Mutating a nanobody against a fungal SGNH hydrolase-type esterase

The target is an SGNH hydrolase-type esterase domain-containing protein from leotiomyceta: MVFGDSYSTTGSWFPGDKSSTRNPIGNPSMPGQTTSGGLNWVGQVTSQLNNSLVLTYDFAVTGATTDKELVDTYASDCFDDQVDTFHSNLASKPSYAPWTPKNTLAAVWIGINDVGENFWDRRPAPIDTILDRYFELLQILYDDGVRKFVLLTIPPFDRAPVMIGQSQIDLKQLRSDIDTYNSDIAQRLTAFKNANRGVTAQVFDTAPYFEVAMNNPKAYGAPDATCVNSDGVSCLWHDNYHPGLAIHKLVALGFVDALTGSFF

The starting binder is a nanobody: EVQLAESGGGLVEPGGSLRLSCAASGRIFWRSDMGWGRQAPGKQRELVATIDFRGTTNYVDSVKGRFTISRDNAKNTVYLQMNSLKPEDTAVYYCNAVPSFPYDGLEDSWGQGTQVTVSS

Co-folded model of the target and the binder:
Amino acid sequence: MVFGDSYSTTGSWFPGDKSSTRNPIGNPSMPGQTTSGGLNWVGQVTSQLNNSLVLTYDFAVTGATTDKELVDTYASDCFDDQVDTFHSNLASKPSYAPWTPKNTLAAVWIGINDVGENFWDRRPAPIDTILDRYFELLQILYDDGVRKFVLLTIPPFDRAPVMIGQSQIDLKQLRSDIDTYNSDIAQRLTAFKNANRGVTAQVFDTAPYFEVAMNNPKAYGAPDATCVNSDGVSCLWHDNYHPGLAIHKLVALGFVDALTGSFF
Amino acid sequence: EVQLAESGGGLVEPGGSLRLSCAASGRIFWRSDMGWGRQAPGKQRELVATIDFRGTTNYVDSVKGRFTISRDNAKNTVYLQMNSLKPEDTAVYYCNAVPSFPYDGLEDSWGQGTQVTVSS
């Protein structure tokens, strides 16, 4: 199960074709509709780095925040809506998705737009309010029977191409919000694990996988750290906000490695 | 809140100059290709100049060398410097924003427009 935004979306539509051996993401056809220029980290984990069959339900939607009522966005669905779709359709373990607590992982990569929308409005993100809601939504997943969680950190998107020409004062505030969000997620996950029996959960830090490429772009086929190319391969960035294939591959490799022995 | 706000229109003689301004929200300004369109009486609106987040510009042939689009990143503002104005440049000028990448539910945005009149 994948929940999140444009960094994780494959363009899957829940009422469409379900995840199967013919298409492990269900719909659309691999690589799906991604922001990477090809196969994103979800597609990599599902079909390229899998040791056995992995079926993925990807609920992620471009532009999603945790909850539209807390942080407004143009997105059709946010993390709360994605959890509602899971709750309404998959919590019963239907015959097309007979998942179990032992064989199912919830991967959550949300918060980029919660922080980002507030940055564009030139205000600090209300991180405590956002994360109160985030963990309420995790509690719904737990109450539905999910026991294995991985929470991906907000990446250093303050270094994305779109951030060229932002003031140092504004970038300091953005960095502070990213750091606070990521620190607070770790604290709150500890409390969540203590309150909920049988939970296997961890935080996956995405920053090293962005930083290794951005600090050494030529090693990854890019002329510099901020160039943009829609082919997803000639630059580290597919567009001015979204990483290309090299960074997605690094995240996918790190993700599988971090979960070796716990899920993979 | 007003997403795009134009100013600087007016009446000018042929060969004169005007500078148009468009103030935008940060959500629009940084995530869009910014531009200027115009609509002359009885004609369809046409895009005449664009500028991206890096400052890369494009112009239609009819304004090349006369019009200059620029951006002030500190103010989230786009300018159109219009020189050597001709009666054919008489139109309502609109600020335009086109998303640089797909957002669900986000469409092209246009301001309210500012009148430019070049009278002989």

Residues are numbered sequentially along each chain, not by an antibody scheme. All structures and binding outcomes here come from computation, not measurement.

The site combines helical stretches around target Trp120 and Val162 with loops bearing Tyr74 and Asp239 to His242. In the nanobody's CDR1, Arg27 pairs with target Glu117 and Asp121, Arg31 also pairs with Glu117, and Trp30 rests on target Trp120. CDR2 brings Phe53 against target Pro161, Val162 and Asn240, while CDR3 brings Phe101 against target Asp239, Tyr241 and His242. Mutations always refer to the binder. Each mutant is made from and compared with the template, the best design so far.

Swapping in p.Pro102Leu, in CDR3, is predicted to leave the nanobody a weaker binder. Pro102 only grazes target Thr62, and the mutant cannot be placed on the target with confidence, so contacts do not explain the result. The template stays.

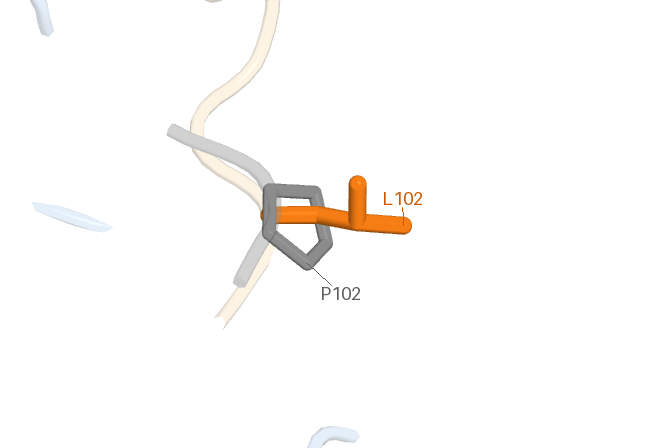
The p.Pro102Leu mutation, with no target residue near enough to draw; close-ups show old side chains in gray, new ones in orange and target residues in blue. These views use one predicted model apiece and draw its polar contacts as dashes; the description keeps to bonds found in a majority of the models.

Should the binder carry p.Arg31Phe and p.Phe101Ser, its affinity is expected to rise. Position 31 trades its salt bridge with target Glu117 for packing against Trp120, Val162 and Tyr241, a nonpolar patch suited to a ring. Ser101 gives up the old ring's contacts with target Tyr241 and His242 but hydrogen-bonds to Asp239. The pose shifts, bringing binder Tyr103 against target Thr35 and Tyr74, while Arg27 loses target Asp121. Neither mutation can take the credit alone, and both enter the template.

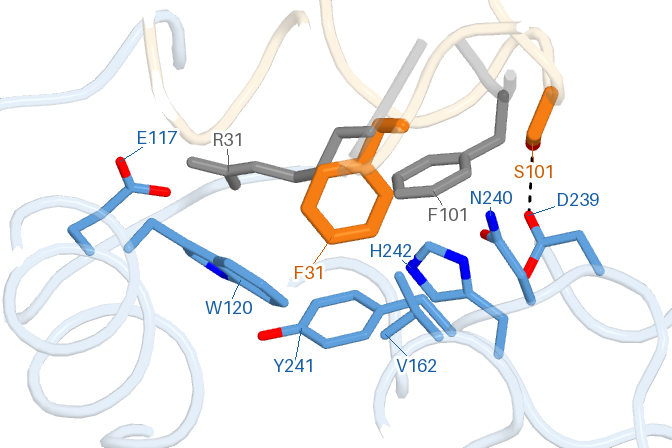
The p.Arg31Phe and p.Phe101Ser mutations, with target Glu117, Trp120, Val162, Asp239 and Tyr241.

Together, p.Phe31Arg and p.Ser101Thr severely compromise predicted affinity. No reliable pose emerges. Restoring arginine removes the ring from the nonpolar patch, and threonine adds a methyl group where Ser101 meets target Asp239. Either could be responsible, and neither is kept.

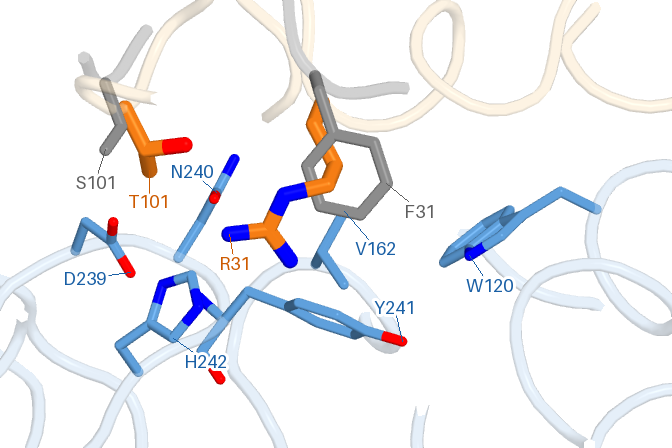
The p.Phe31Arg and p.Ser101Thr mutations laid onto the template's pose, near target Trp120, Val162 and Asp239.

Swapping in p.Ser101Lys is expected to make a much weaker binder. Lysine might seem a natural partner for target Asp239, yet the mutant finds no convincing placement. Perhaps the long side chain does not fit where serine makes its short hydrogen bond. Ser101 stays.

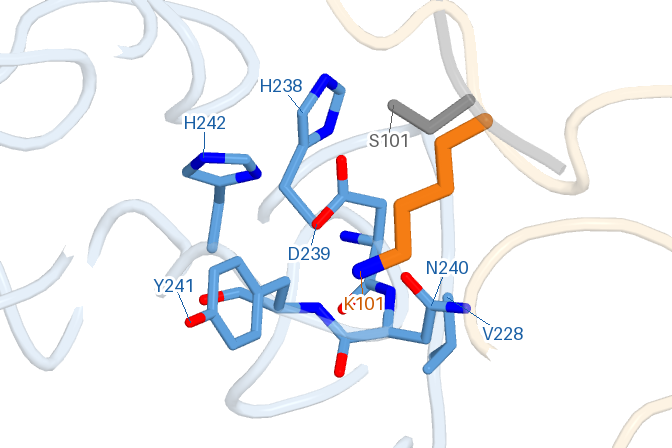
The p.Ser101Lys mutation laid onto the template's pose, near target Val228 and His238 to His242.

With p.Ser100Lys and p.Asp104Tyr in CDR3, the binder's computed affinity falls. Ser100 brushes target Asn240, whereas Lys100 makes no lasting contact. Tyr104 removes a negative charge near target Asp239 and forms a backbone hydrogen bond to Tyr74. Those changes look helpful, so the contacts leave the decline unexplained. The pair is dropped.

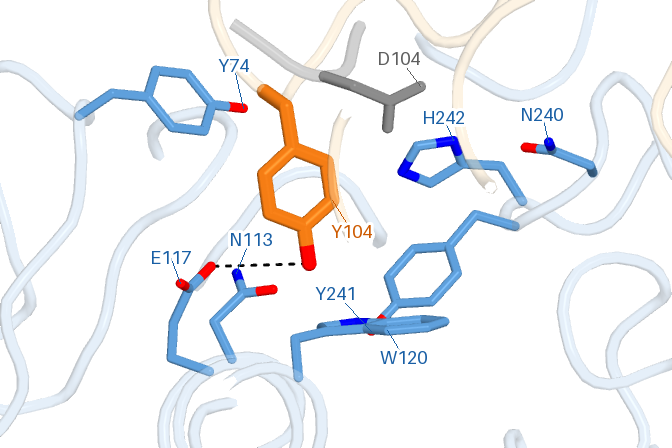
The p.Asp104Tyr mutation, with target Tyr74, Glu117, Trp120 and Tyr241.

The p.Ser100Asp mutation sharply compromises modelled affinity. The light contact with target Asn240 gives way to a complex with no trustworthy pose. Repulsion from nearby target Asp239 is plausible, although the lysine mutant also fares poorly, so this position may dislike either charge. The template is unchanged.

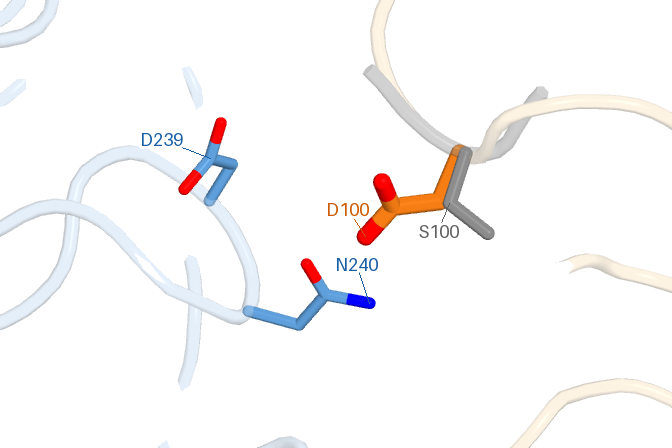
The p.Ser100Asp mutation laid onto the template's pose, beside target Asp239 and Asn240.

Swapping in p.Ser100Thr and p.Pro102Leu is predicted to give a stronger binder. Thr100 only skims target Asp239. Where Pro102 has no stable contact, Leu102 packs against target Thr35 and makes a backbone hydrogen bond to Asp239. The pose shifts: binder Arg27 regains target Asp121 and bonds to the Glu117 backbone, the Trp30 backbone bonds to target Asn240, and Tyr103 leaves target Thr35 and Tyr74. The same leucine is unfavorable in the starting design, so its effect apparently depends on Thr100, the earlier mutations or both. This mutant becomes the template.

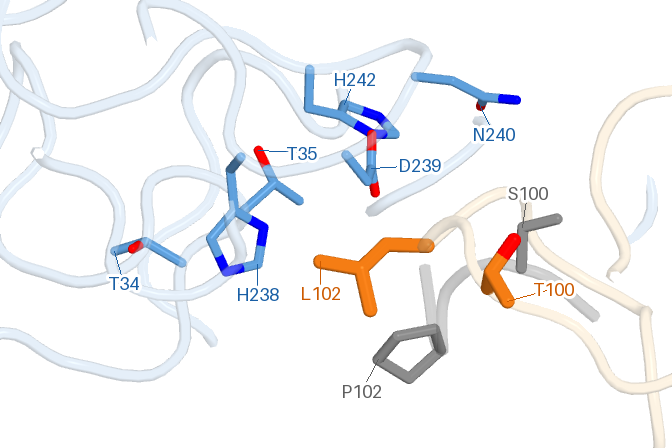
The p.Ser100Thr and p.Pro102Leu mutations, with target Thr35, Asp239 and Asn240.

Should the binder carry p.Arg27Lys and p.Tyr103Thr, its predicted affinity falls steeply. Lys27 keeps the salt bridge to target Glu117 but loses Asp121, the backbone hydrogen bond and the packing on Trp120. Arginine's broad, flat tip can serve more partners than lysine's single amine. Meanwhile Tyr103, which lies against target Glu117 and hydrogen-bonds to it, becomes a threonine that scarcely reaches target Thr62. Both losses may matter, and the template stands.

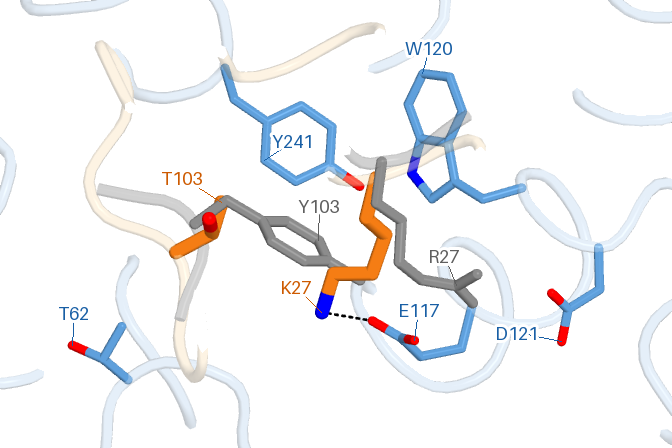
The p.Arg27Lys and p.Tyr103Thr mutations, with target Thr62, Glu117, Trp120 and Asp121.

The combination of p.Tyr103Pro and p.Asp104Glu greatly compromises expected affinity. Pro103 sits against target Thr62 and Tyr74 instead of bonding to Glu117. Asp104 rests on target Tyr74 and bonds to the Ala75 backbone, but the longer Glu104 merely grazes target Gln33. Binder Leu102 also loses its contacts, suggesting that the disturbance spreads along CDR3. Neither mutation is retained.

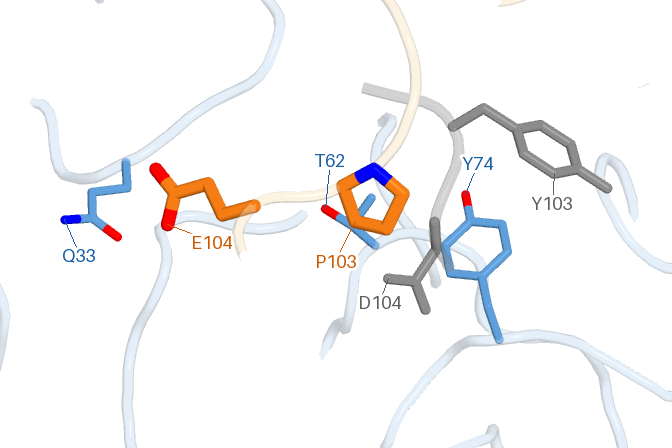
The p.Tyr103Pro and p.Asp104Glu mutations, with the template laid onto the new pose, near target Gln33, Thr62 and Tyr74.

Swapping in p.Ser101Ala and p.Tyr103Ser leaves a far weaker binder in the prediction. Ala101 still touches target Asp239 but lacks the hydroxyl with which Ser101 now bonds to Asn240. Ser103 loses target Glu117 and hardly meets Tyr74. Binder Arg27 also leaves target Trp120 and Asp121 for Tyr74. Every replacement of Tyr103 accompanies a large drop, which suggests that its reach matters, though none isolates it. The template holds.

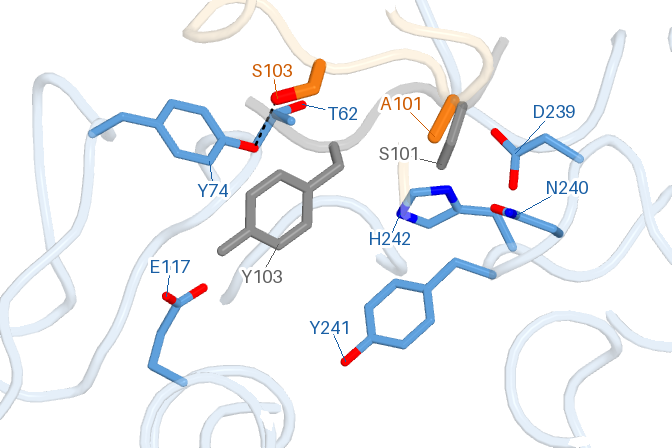
The p.Ser101Ala and p.Tyr103Ser mutations, with target Tyr74, Glu117, Asp239 and Asn240.

If the binder carries p.Ser101Tyr and p.Asp104Asn, its affinity is expected to fall. Tyr101 packs against target Asp239 without bonding to Asn240, and Asn104 loses the bond to target Ala75 and most contact with Tyr74. Between them, binder Leu102 loses its contacts and Tyr103 its bond to target Glu117, perhaps because the bulky ring displaces the loop. The pair is set aside.

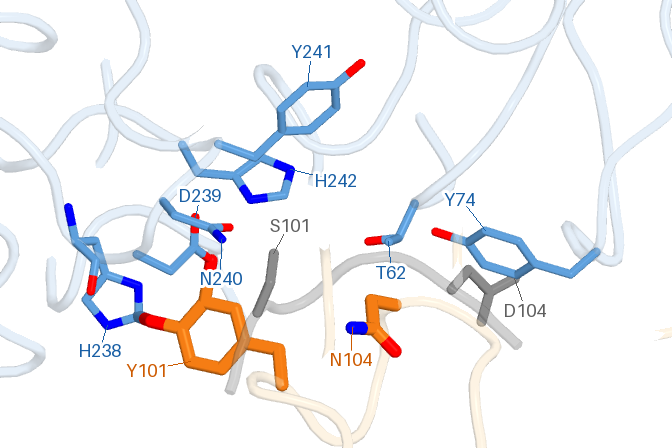
The p.Ser101Tyr and p.Asp104Asn mutations, with target Tyr74, Asp239 and Asn240.

The p.Leu102Asp and p.Asp104Thr mutations largely spare predicted affinity. Asp102 gives up target Thr35 and Asp239, Thr104 only brushes target Tyr74, and Arg27 again leaves target Trp120 and Asp121 for Tyr74. New hydrogen bonds may compensate, from binder Asn73 to the target Gly165 backbone and from Tyr103 to the target Thr34 backbone. Leu102's contacts thus appear replaceable, but with no clear gain the template stays.

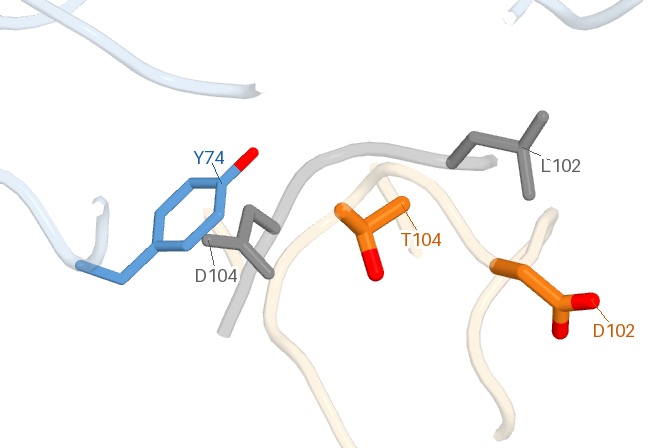
The p.Leu102Asp and p.Asp104Thr mutations, with the template laid onto the new pose, beside target Tyr74.

Swapping in p.Trp30Phe and p.Phe31Leu, in CDR1, is predicted to leave a much weaker binder. Phe30 keeps target Trp120, Gln166 and the backbone bond to Asn240, but misses Val162 and Gly165. Leu31 retains only target Tyr241, losing Trp120, Val162 and Asn240. Binder Arg27, Leu102 and Tyr103 lose hydrogen bonds too. Both new side chains are hydrophobic, so the likely problem is that they cover too little surface. Both are discarded.

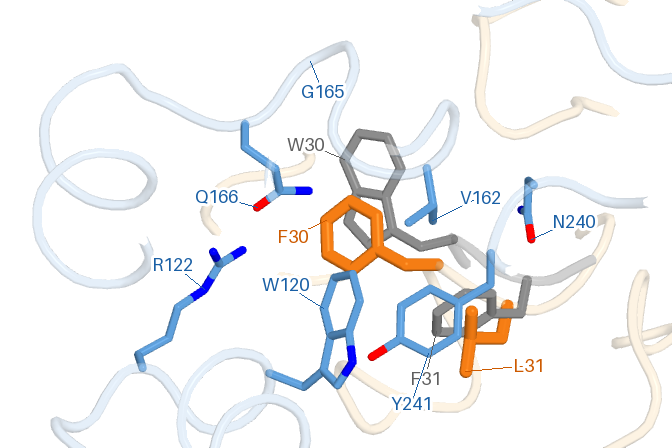
The p.Trp30Phe and p.Phe31Leu mutations, with target Trp120, Val162, Gly165, Gln166 and Tyr241.

Should the binder carry p.Trp30Phe and p.Ser101His, its modelled affinity drops sharply. Phe30 again falls short of target Val162 and Gly165. His101 reproduces serine's contacts with target Asp239 and Asn240, yet binder Leu102 loses its own and Phe31 leaves target Asn240. A substitute can evidently preserve local contacts while its neighbors lose theirs. The template is kept.

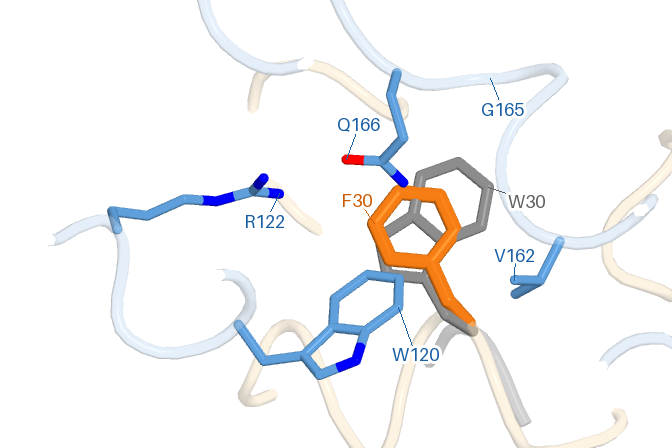
The p.Trp30Phe mutation, with target Trp120, Val162, Gly165 and Gln166.

The p.Trp30Tyr mutation heavily compromises computed affinity. Tyrosine adds a hydrogen bond to target Arg122 but, like phenylalanine, loses Val162 and Gly165. With position 30 changed alone, the inference is firmer: tryptophan's larger ring system seems to provide packing that a new hydrogen bond cannot replace. Trp30 stays.

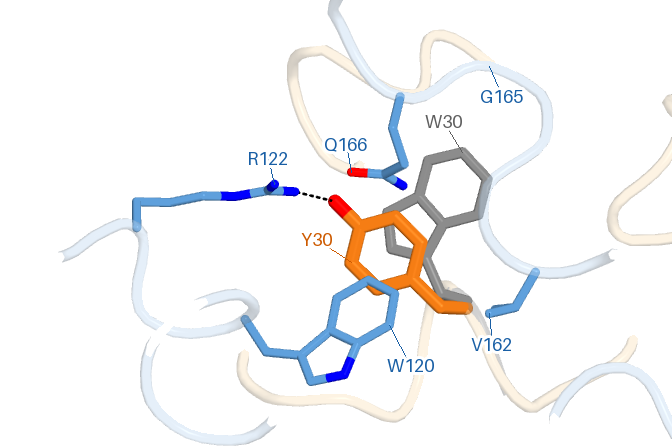
The p.Trp30Tyr mutation, with target Trp120, Arg122, Val162, Gly165 and Gln166.

Swapping in p.Asp104Pro is expected to make a stronger binder. Proline surrenders the hydrogen bond to the target Ala75 backbone, keeps Tyr74 and adds packing against Gly63, while binder Tyr103 stops packing on target Glu117 but still bonds to it. Proline's compact ring suits an aromatic neighbor and may also steady CDR3. Removing the charge is probably not the whole story, since the tyrosine, asparagine and threonine mutants bring no gain, though each carries another mutation. Pro104 enters the template.

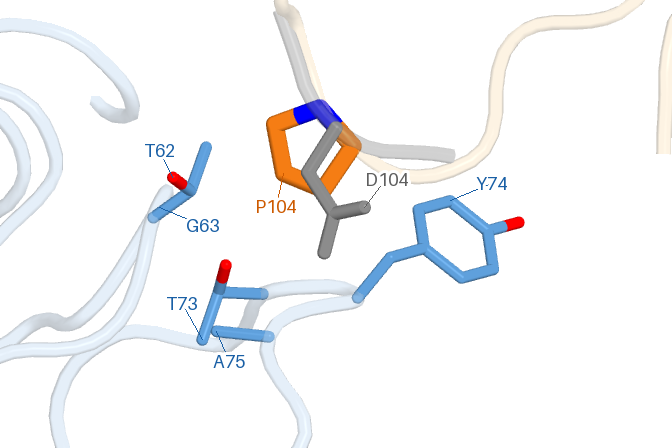
The p.Asp104Pro mutation, with target Gly63, Tyr74 and Ala75.

The best design overall combines p.Arg31Phe, p.Ser100Thr, p.Phe101Ser, p.Pro102Leu and p.Asp104Pro. It is predicted to bind far better than the start, with a confidently modelled interface: EVQLAESGGGLVEPGGSLRLSCAASGRIFWFSDMGWGRQAPGKQRELVATIDFRGTTNYVDSVKGRFTISRDNAKNTVYLQMNSLKPEDTAVYYCNAVPTSLYPGLEDSWGQGTQVTVSS

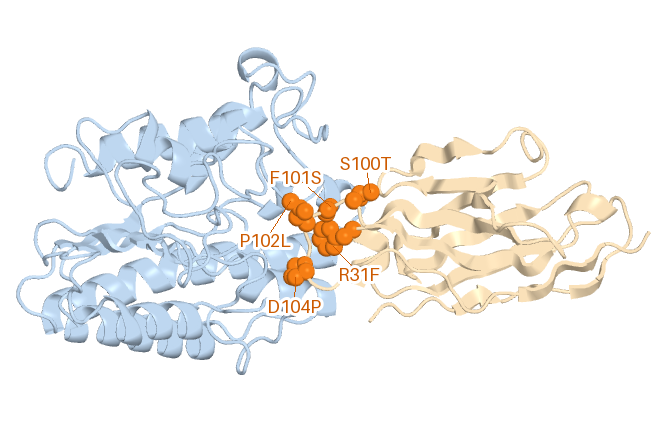
The final complex, with the target in pale blue, the binder in pale orange and side chains that differ from the start as orange spheres.

For this target, the predictions favor large aromatics over its Trp120 and Val162 patch: tryptophan at binder position 30, which has the most direct support, and phenylalanine at 31. They favor arginine at 27 for target Glu117 and Asp121, and tyrosine at 103 for target Glu117 and Tyr241, though both rest on paired mutations. Binder Phe53 and Arg54 hold the target's Pro161 region and Thr226 backbone but are never varied.

Along the target's Asp239 loop, the predictions favor small, uncharged hydroxyl side chains, threonine at binder position 100 and serine at 101. Leucine at 102 suits target Thr35 in the right context but appears replaceable, and proline at 104 suits target Gly63 and Tyr74. They argue against shrinking the aromatics at 30, 31 and 103, placing a charge at 100, or putting a long or bulky side chain at 101.